User: The target is an HTH araC/xylS-type domain-containing protein from Pseudomonadota.

Target sequence: MAKRLVVFTQRTGGQSQFSPFLLPQAEATSTVARVQQHVQDRLQADLSIAELARAVNMSPRNFARVFVREAGVTPAEFVEGARMDAARGMLERSAAPLKTVAYACGFRDAQHMRSVFNRRLGLTPQQFRLNFSTVPL

Starting minibinder: DDDDERVRRFERAMEELARELLRRNIPPPRAFLRFERVLEEFGGDPDPYREVFSRILSDYIEEFRRRQQQQ

Every structure and outcome here is predicted, and nothing is measured.

The first round puts glutamine in place of Arg65, which lies in binder helix 3 against the target's Tyr103. What is the expected effect on binding?

Expert: Binding is likely impaired, so the starting design remains the incumbent, the best so far. The variant has no reliable bound pose. Arginine's long, positively charged side chain may suit the aromatic ring better than a shorter, neutral amide does.

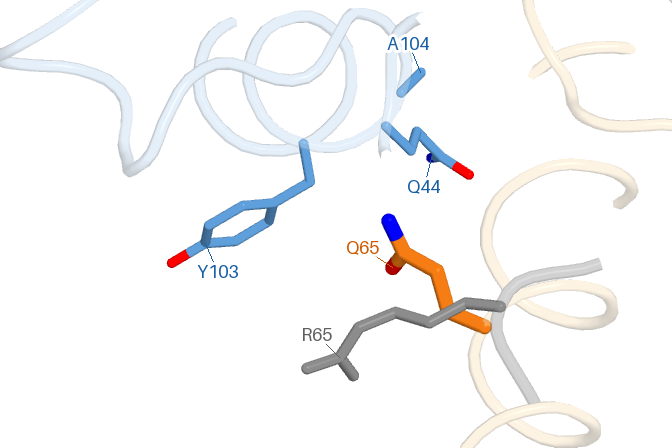
Glutamine (orange) in place of the binder's Arg65 (gray), with target Gln44, Tyr103 and Ala104 in blue. Throughout, dashed lines are the polar contacts of just the one model drawn; a bond that most other predictions lack is treated as absent in the text.

User: Ser54, in binder helix 3, touches the target's Ser94 and Ala95 and hydrogen bonds to the latter's backbone. Is valine in its place a downgrade?

Expert: Yes, a predicted downgrade, and serine stays. The binder can no longer be placed with confidence. Valine has no hydroxyl to make that hydrogen bond, and its branched side chain may crowd the target's loop.

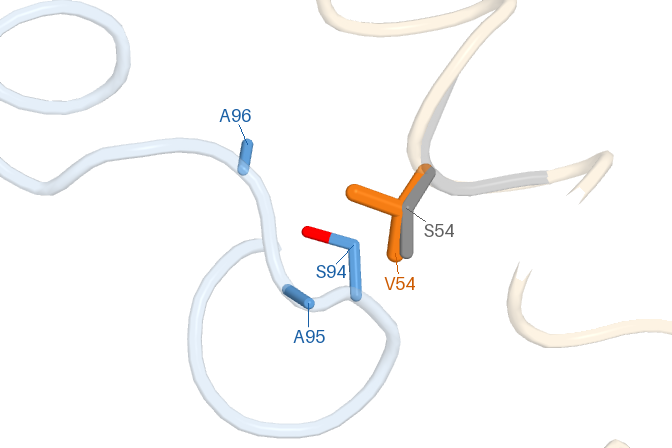
Valine in place of Ser54, overlaid on the earlier pose beside target Ser94, Ala95 and Ala96.

User: Pro28, in binder helix 2, rests on the target's Ala104. Should I expect methionine in its place to leave binding intact, or change it?

Expert: Expect a change for the worse, with no dependable pose. Proline's compact, rigid ring may both fit against the small alanine and steady the start of the binder helix, which flexible methionine would do less well.

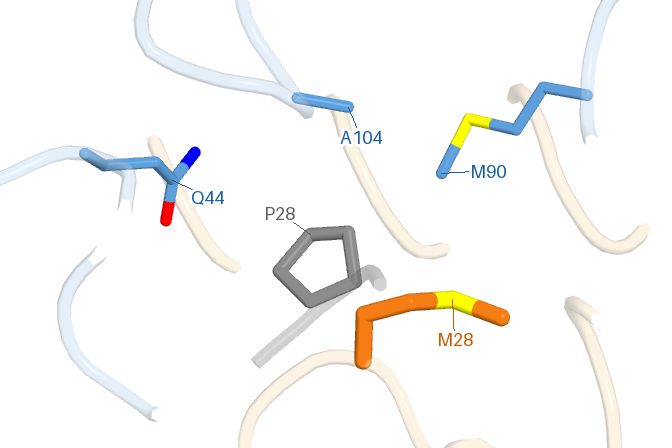
Methionine in place of Pro28, overlaid on the earlier pose near target Gln44, Met90 and Ala104.

User: Phe53, in binder helix 3, lies against the target's Arg93 and Ser94. How does leucine in its place compare with the incumbent?

Expert: Binding is predicted to be impaired, and the new contacts are uncertain. Leucine is still hydrophobic, so the loss suggests that a broad, flat ring matters beside the target's arginine.

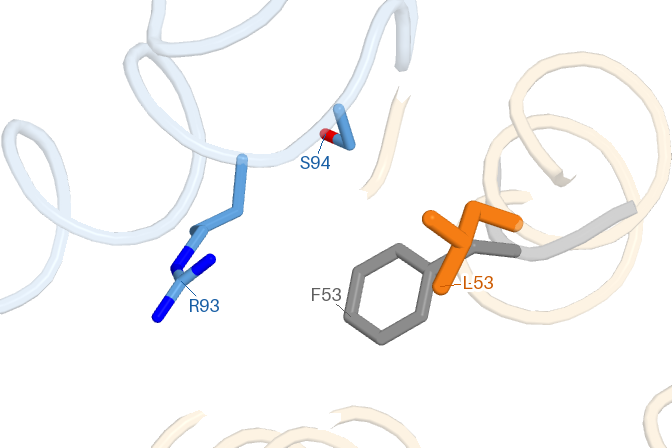
Leucine in place of Phe53, superposed on the earlier pose with target Arg93 and Ser94.

User: Arg30, in binder helix 2, forms a salt bridge with the target's Asp41. Should valine in its place count as a downgrade?

Expert: Yes, the prediction is a downgrade, and no clear binding arrangement emerges. Valine is short and uncharged, so it probably leaves the aspartate without a partner.

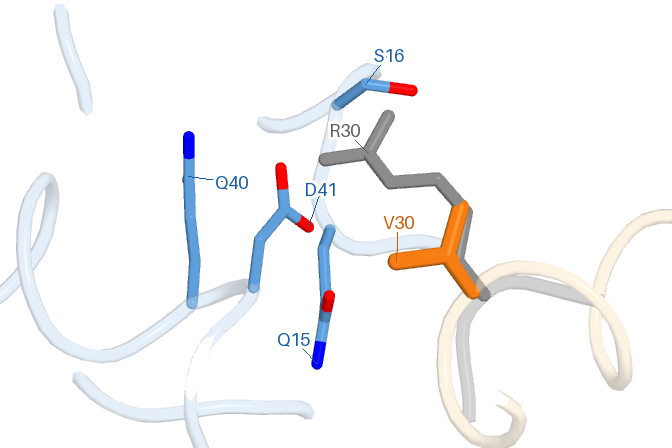
Valine in place of Arg30, overlaid on the earlier pose near target Gln15, Ser16, Gln40 and Asp41.

User: Would isoleucine in place of that same Arg30, the partner of the target's Asp41, preserve binding or alter it?

Expert: It is predicted to alter it for the worse, so arginine stays. The pose is again uncertain. A little more hydrocarbon than valine offers is apparently no substitute for arginine's reach and charge.

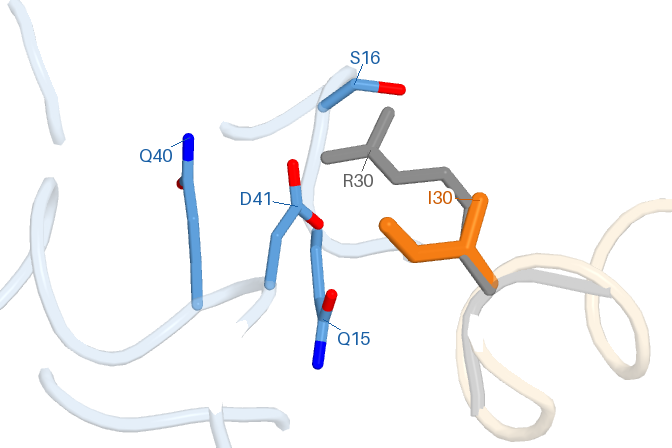
Isoleucine in place of Arg30, overlaid on the earlier pose near target Gln15, Ser16, Gln40 and Asp41.

User: Glu40, in binder helix 2, only grazes the target's Arg93. Give the expected outcome of lysine in its place.

Expert: Binding is expected to be weaker than the incumbent's, and there is no trustworthy pose. Charges act beyond direct contact, so this reversal may turn attraction to the arginine into repulsion.

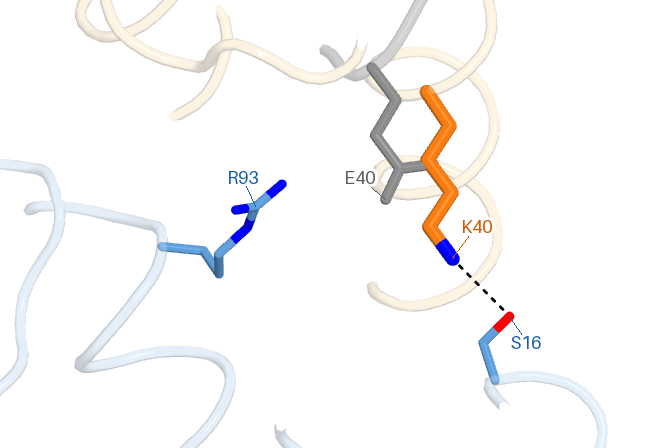
Lysine in place of Glu40, with target Ser16 and Arg93.

User: This round puts serine in place of Phe53, the binder ring against the target's Arg93 and Ser94. Is that a step down?

Expert: Yes, a predicted step down, and phenylalanine is kept. Where this variant sits is unclear. Small, polar serine and hydrophobic leucine both fall short, which points to the aromatic surface as the useful feature.

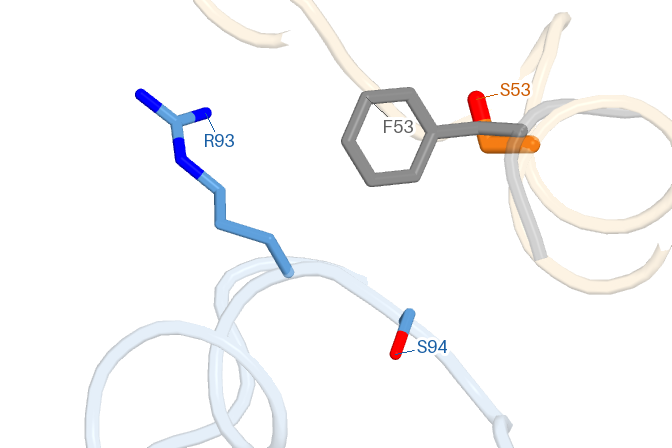
Serine in place of Phe53, superposed on the earlier pose with target Arg93 and Ser94.

User: With lysine in place of the binder's Pro28, which touches the target's Ala104, should binding hold or shift?

Expert: It is predicted to shift for the worse, without a well-defined pose. Lysine and methionine differ in charge but are both long and flexible, so losing proline's compact shape is the simplest shared explanation.

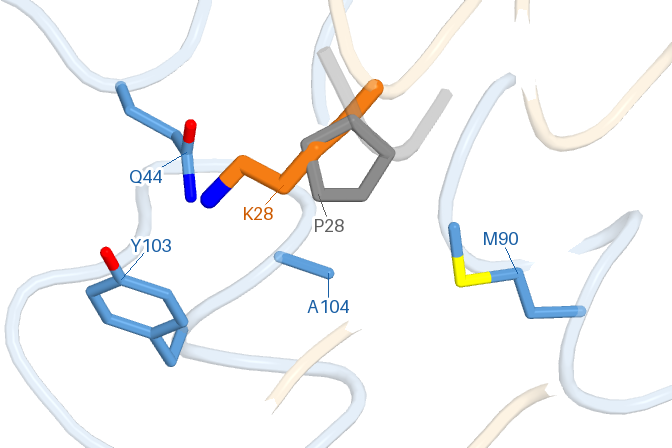
Lysine in place of Pro28, overlaid on the earlier pose near target Gln44, Met90, Tyr103 and Ala104.

User: What is expected of glutamate in place of Arg65, the binder residue lying against the target's Tyr103?

Expert: Weaker predicted binding, so the starting design is still the incumbent. The contacts cannot be read reliably. Like glutamine, glutamate is shorter than arginine and lacks the positive charge that may favor this site.

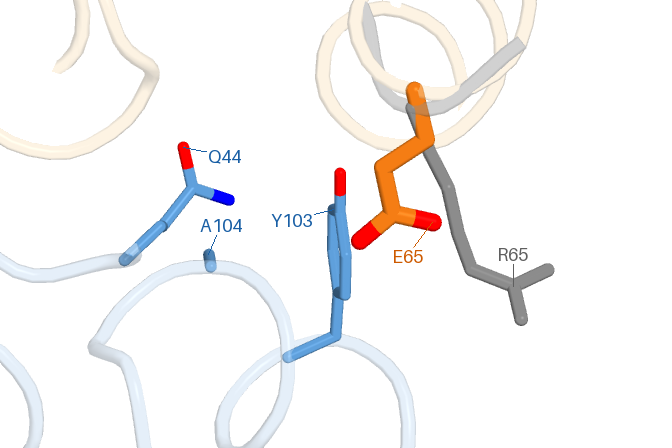
Glutamate in place of Arg65, overlaid on the earlier pose near target Gln44, Tyr103 and Ala104.

User: Ser58, in binder helix 3, lightly brushes the target's Ala96, Pro97 and Thr100. Is threonine in its place a downgrade?

Expert: No, it is a large predicted upgrade and becomes the incumbent. Thr58 settles against the target's Pro97. Threonine keeps the hydroxyl and adds a methyl group, which plausibly fills a small gap beside the proline ring.

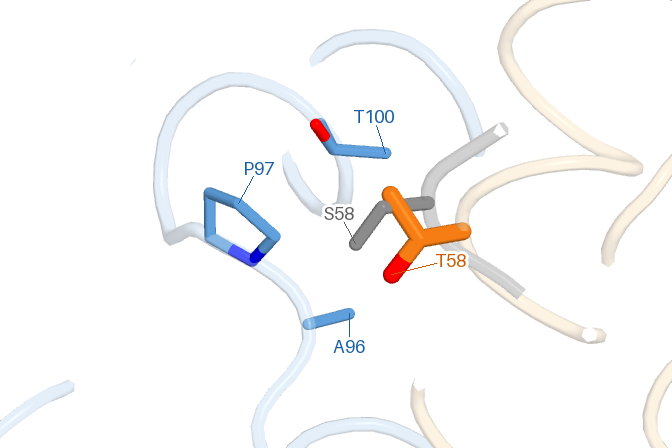
Threonine in place of Ser58, with target Ala96, Pro97 and Thr100.

User: Ile61, in binder helix 3, nestles among the target's Thr100, Tyr103 and Ala104. With Thr58 carried forward, does phenylalanine in place of Ile61 leave binding intact or change it?

Expert: Predicted binding changes greatly for the worse, so isoleucine stays. No convincing pose remains. The space against this target helix probably fits a branched aliphatic side chain but not a larger, rigid ring.

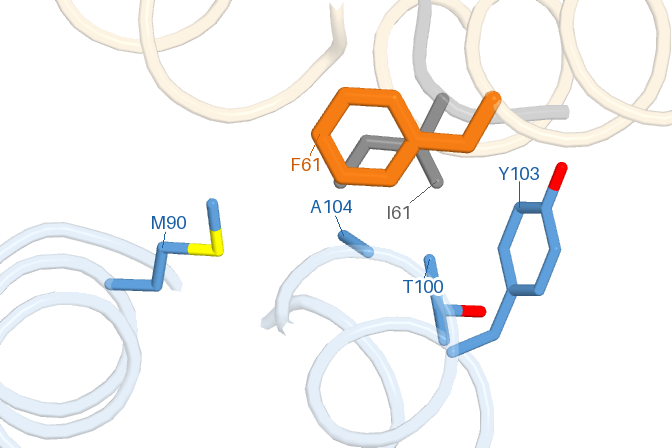
Phenylalanine in place of Ile61, with target Met90, Thr100, Tyr103 and Ala104.

User: In the incumbent, Pro46 sits in a binder loop and has only marginal contact with the target's Thr134. Report the expected outcome of isoleucine in its place.

Expert: Binding is expected to improve, and Ile46 joins Thr58 in the incumbent. The isoleucine only skims the target's Arg93, so direct contacts do not explain the gain. Removing proline's backbone constraint might let the loop settle differently.

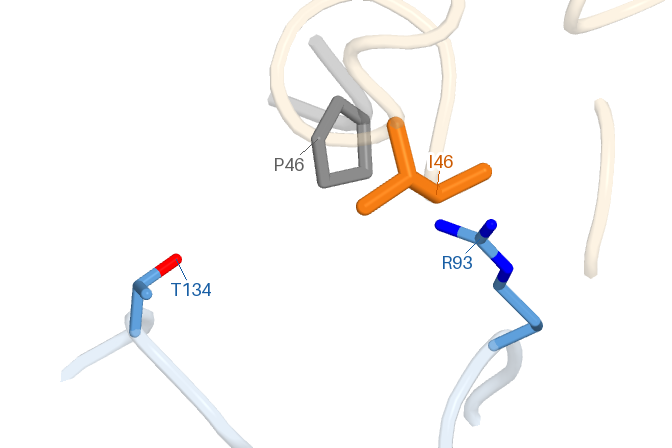
Isoleucine in place of Pro46, with target Arg93 and Thr134.

User: Leu39, in binder helix 2, just reaches the target's Arg93. Should arginine in its place be considered a downgrade?

Expert: Yes, a computed downgrade, so leucine stays. Arg39 hydrogen bonds to the backbone of the target's Arg93, and the binder's Glu36 gains packing against that residue. However, two positive charges now sit close together, and their repulsion may outweigh those gains.

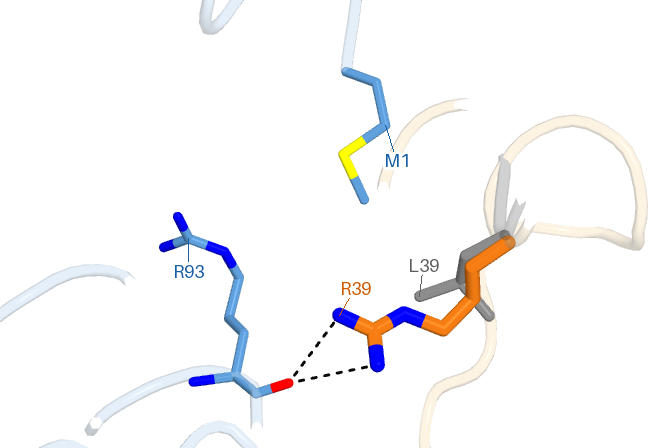
Arginine in place of Leu39, with the old binder overlaid on the new pose near target Met1 and Arg93.

User: Consider glutamine in place of Arg65 on the present incumbent, where the arginine still leans on the target's Tyr103. Should binding stay the same or change?

Expert: Expect a change for the worse, so Arg65 is retained. Gln65 still lies against the tyrosine, but the binder's Glu62 loses its hydrogen bond to the target's Thr100. Arginine's length and charge may help position this stretch of helix as well as suit the ring.

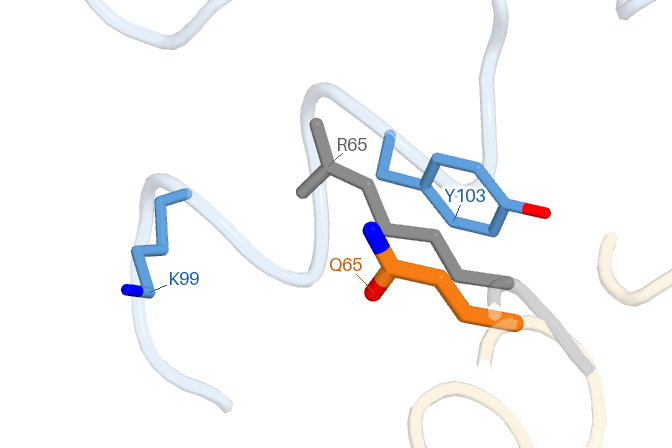
Glutamine in place of Arg65, with target Lys99 and Tyr103.

User: Pro29, in binder helix 2, contacts the target's Leu43. How is valine in its place expected to fare?

Expert: Predicted binding improves, and Val29 is carried forward with Ile46 and Thr58. Valine keeps the contact with Leu43 and also reaches the target's Ala86 and Cys105, while the binder's Pro28 now meets the target's Gln44. The branched side chain seems to fill this largely nonpolar patch more fully.

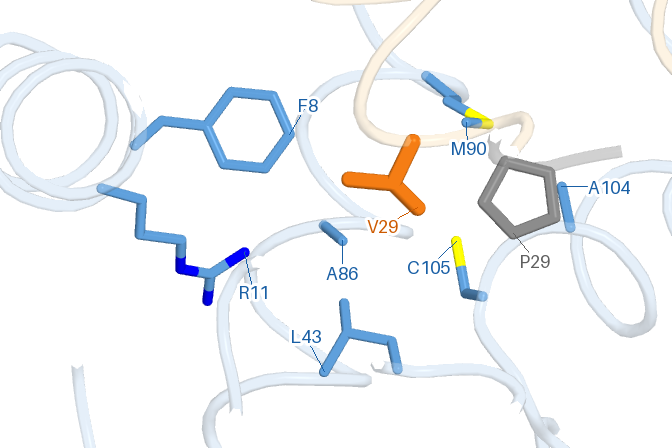
Valine in place of Pro29, with target residues including Leu43, Ala86, Met90 and Cys105.

User: Glu15, in binder helix 1, has no consistent contact with the target. Is aspartate in its place a downgrade?

Expert: No, it is predicted to be essentially a lateral move, and the incumbent stands. Aspartate makes no lasting contact either. Shortening a side chain away from the interface while keeping its charge probably matters little.

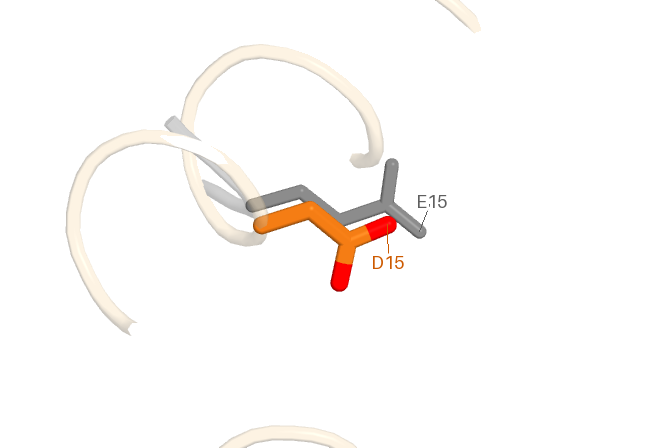
Aspartate in place of Glu15, with no target residue near enough to show.

User: The binder's Leu39 now sits snugly against the target's Arg93. Would arginine in its place on this incumbent leave binding intact, or change it?

Expert: It is predicted to leave it about intact, and the incumbent keeps leucine. Arg39 again hydrogen bonds to the backbone of the target's Arg93, bringing like charges close. Binder Glu36 gains packing with target Arg93, as does binder Phe53 with target Ser94. In exchange, binder Phe32 and Ser54 lose their packing with those two residues respectively, and binder Arg50 loses its hydrogen bond to the backbone of target Glu92. The gains and losses may roughly cancel.

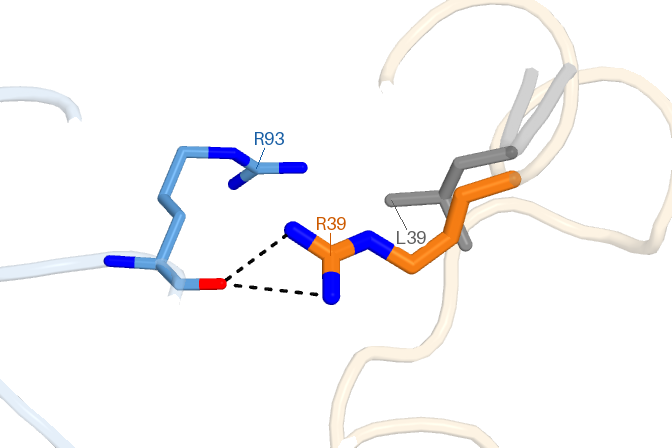
Arginine in place of Leu39, beside target Arg93.

User: Which design is best overall?

Expert: The one with valine in place of Pro29, isoleucine in place of Pro46 and threonine in place of Ser58. It is predicted to bind far better than the start, and its interface is modelled with confidence.

Final sequence: DDDDERVRRFERAMEELARELLRRNIPPVRAFLRFERVLEEFGGDIDPYREVFSRILTDYIEEFRRRQQQQ

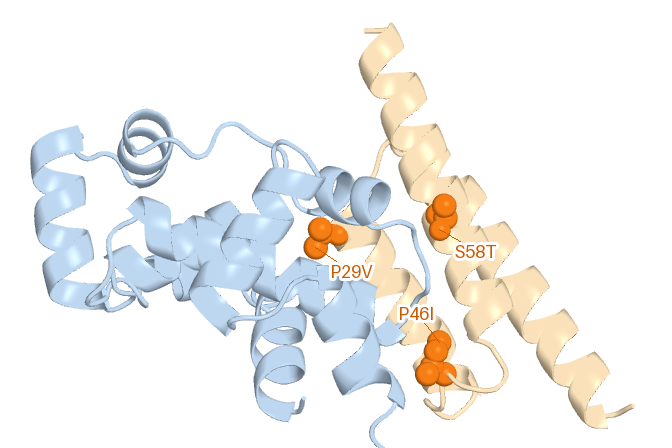
The final complex, with the target pale blue, the binder pale orange and the substituted side chains as orange spheres.

User: What does this target want from a binder?

Expert: The predictions favor two helices presenting closely fitted side chains. On binder helix 2, compact nonpolar residues suit the first contacts: Pro28 against the target's Gln44 and Ala104, and Val29 against its Leu43, Ala86 and Cys105. Binder position 30 favors a long, positive arginine by the target's Asp41, although the final model shows packing there rather than a salt bridge.

The target's Arg93 is a hub. The binder surrounds it with hydrophobic Phe32, Leu39 and Phe53 and pairs its charge with Glu36 and Glu40. Phe32 also covers the target's Gly89 and Met90. In the nearby binder loop, isoleucine is favored over proline at position 46, for reasons the contacts leave open.

On binder helix 3, small hydroxyl-bearing residues suit the target's loop: Ser54 bonds to the backbone of its Ala95, and Thr58, the largest predicted gain, meets its Pro97. Binder Ile61 supplies a branched aliphatic fit against the target's Thr100, Tyr103 and Ala104, while binder Phe64 and Arg65 also lie against that tyrosine. Binder Arg50 and Glu62 hydrogen bond to the target's Glu92 backbone and Thr100 respectively, though no substitution tests either directly.

The predictions argue against an aromatic ring at binder position 61, long flexible side chains at 28, and valine at 54. They also disfavor giving up the ring at 53 or the arginines at 30 and 65. Added positive charge beside the target's Arg93 is at best neutral for predicted binding, even when it brings a new hydrogen bond.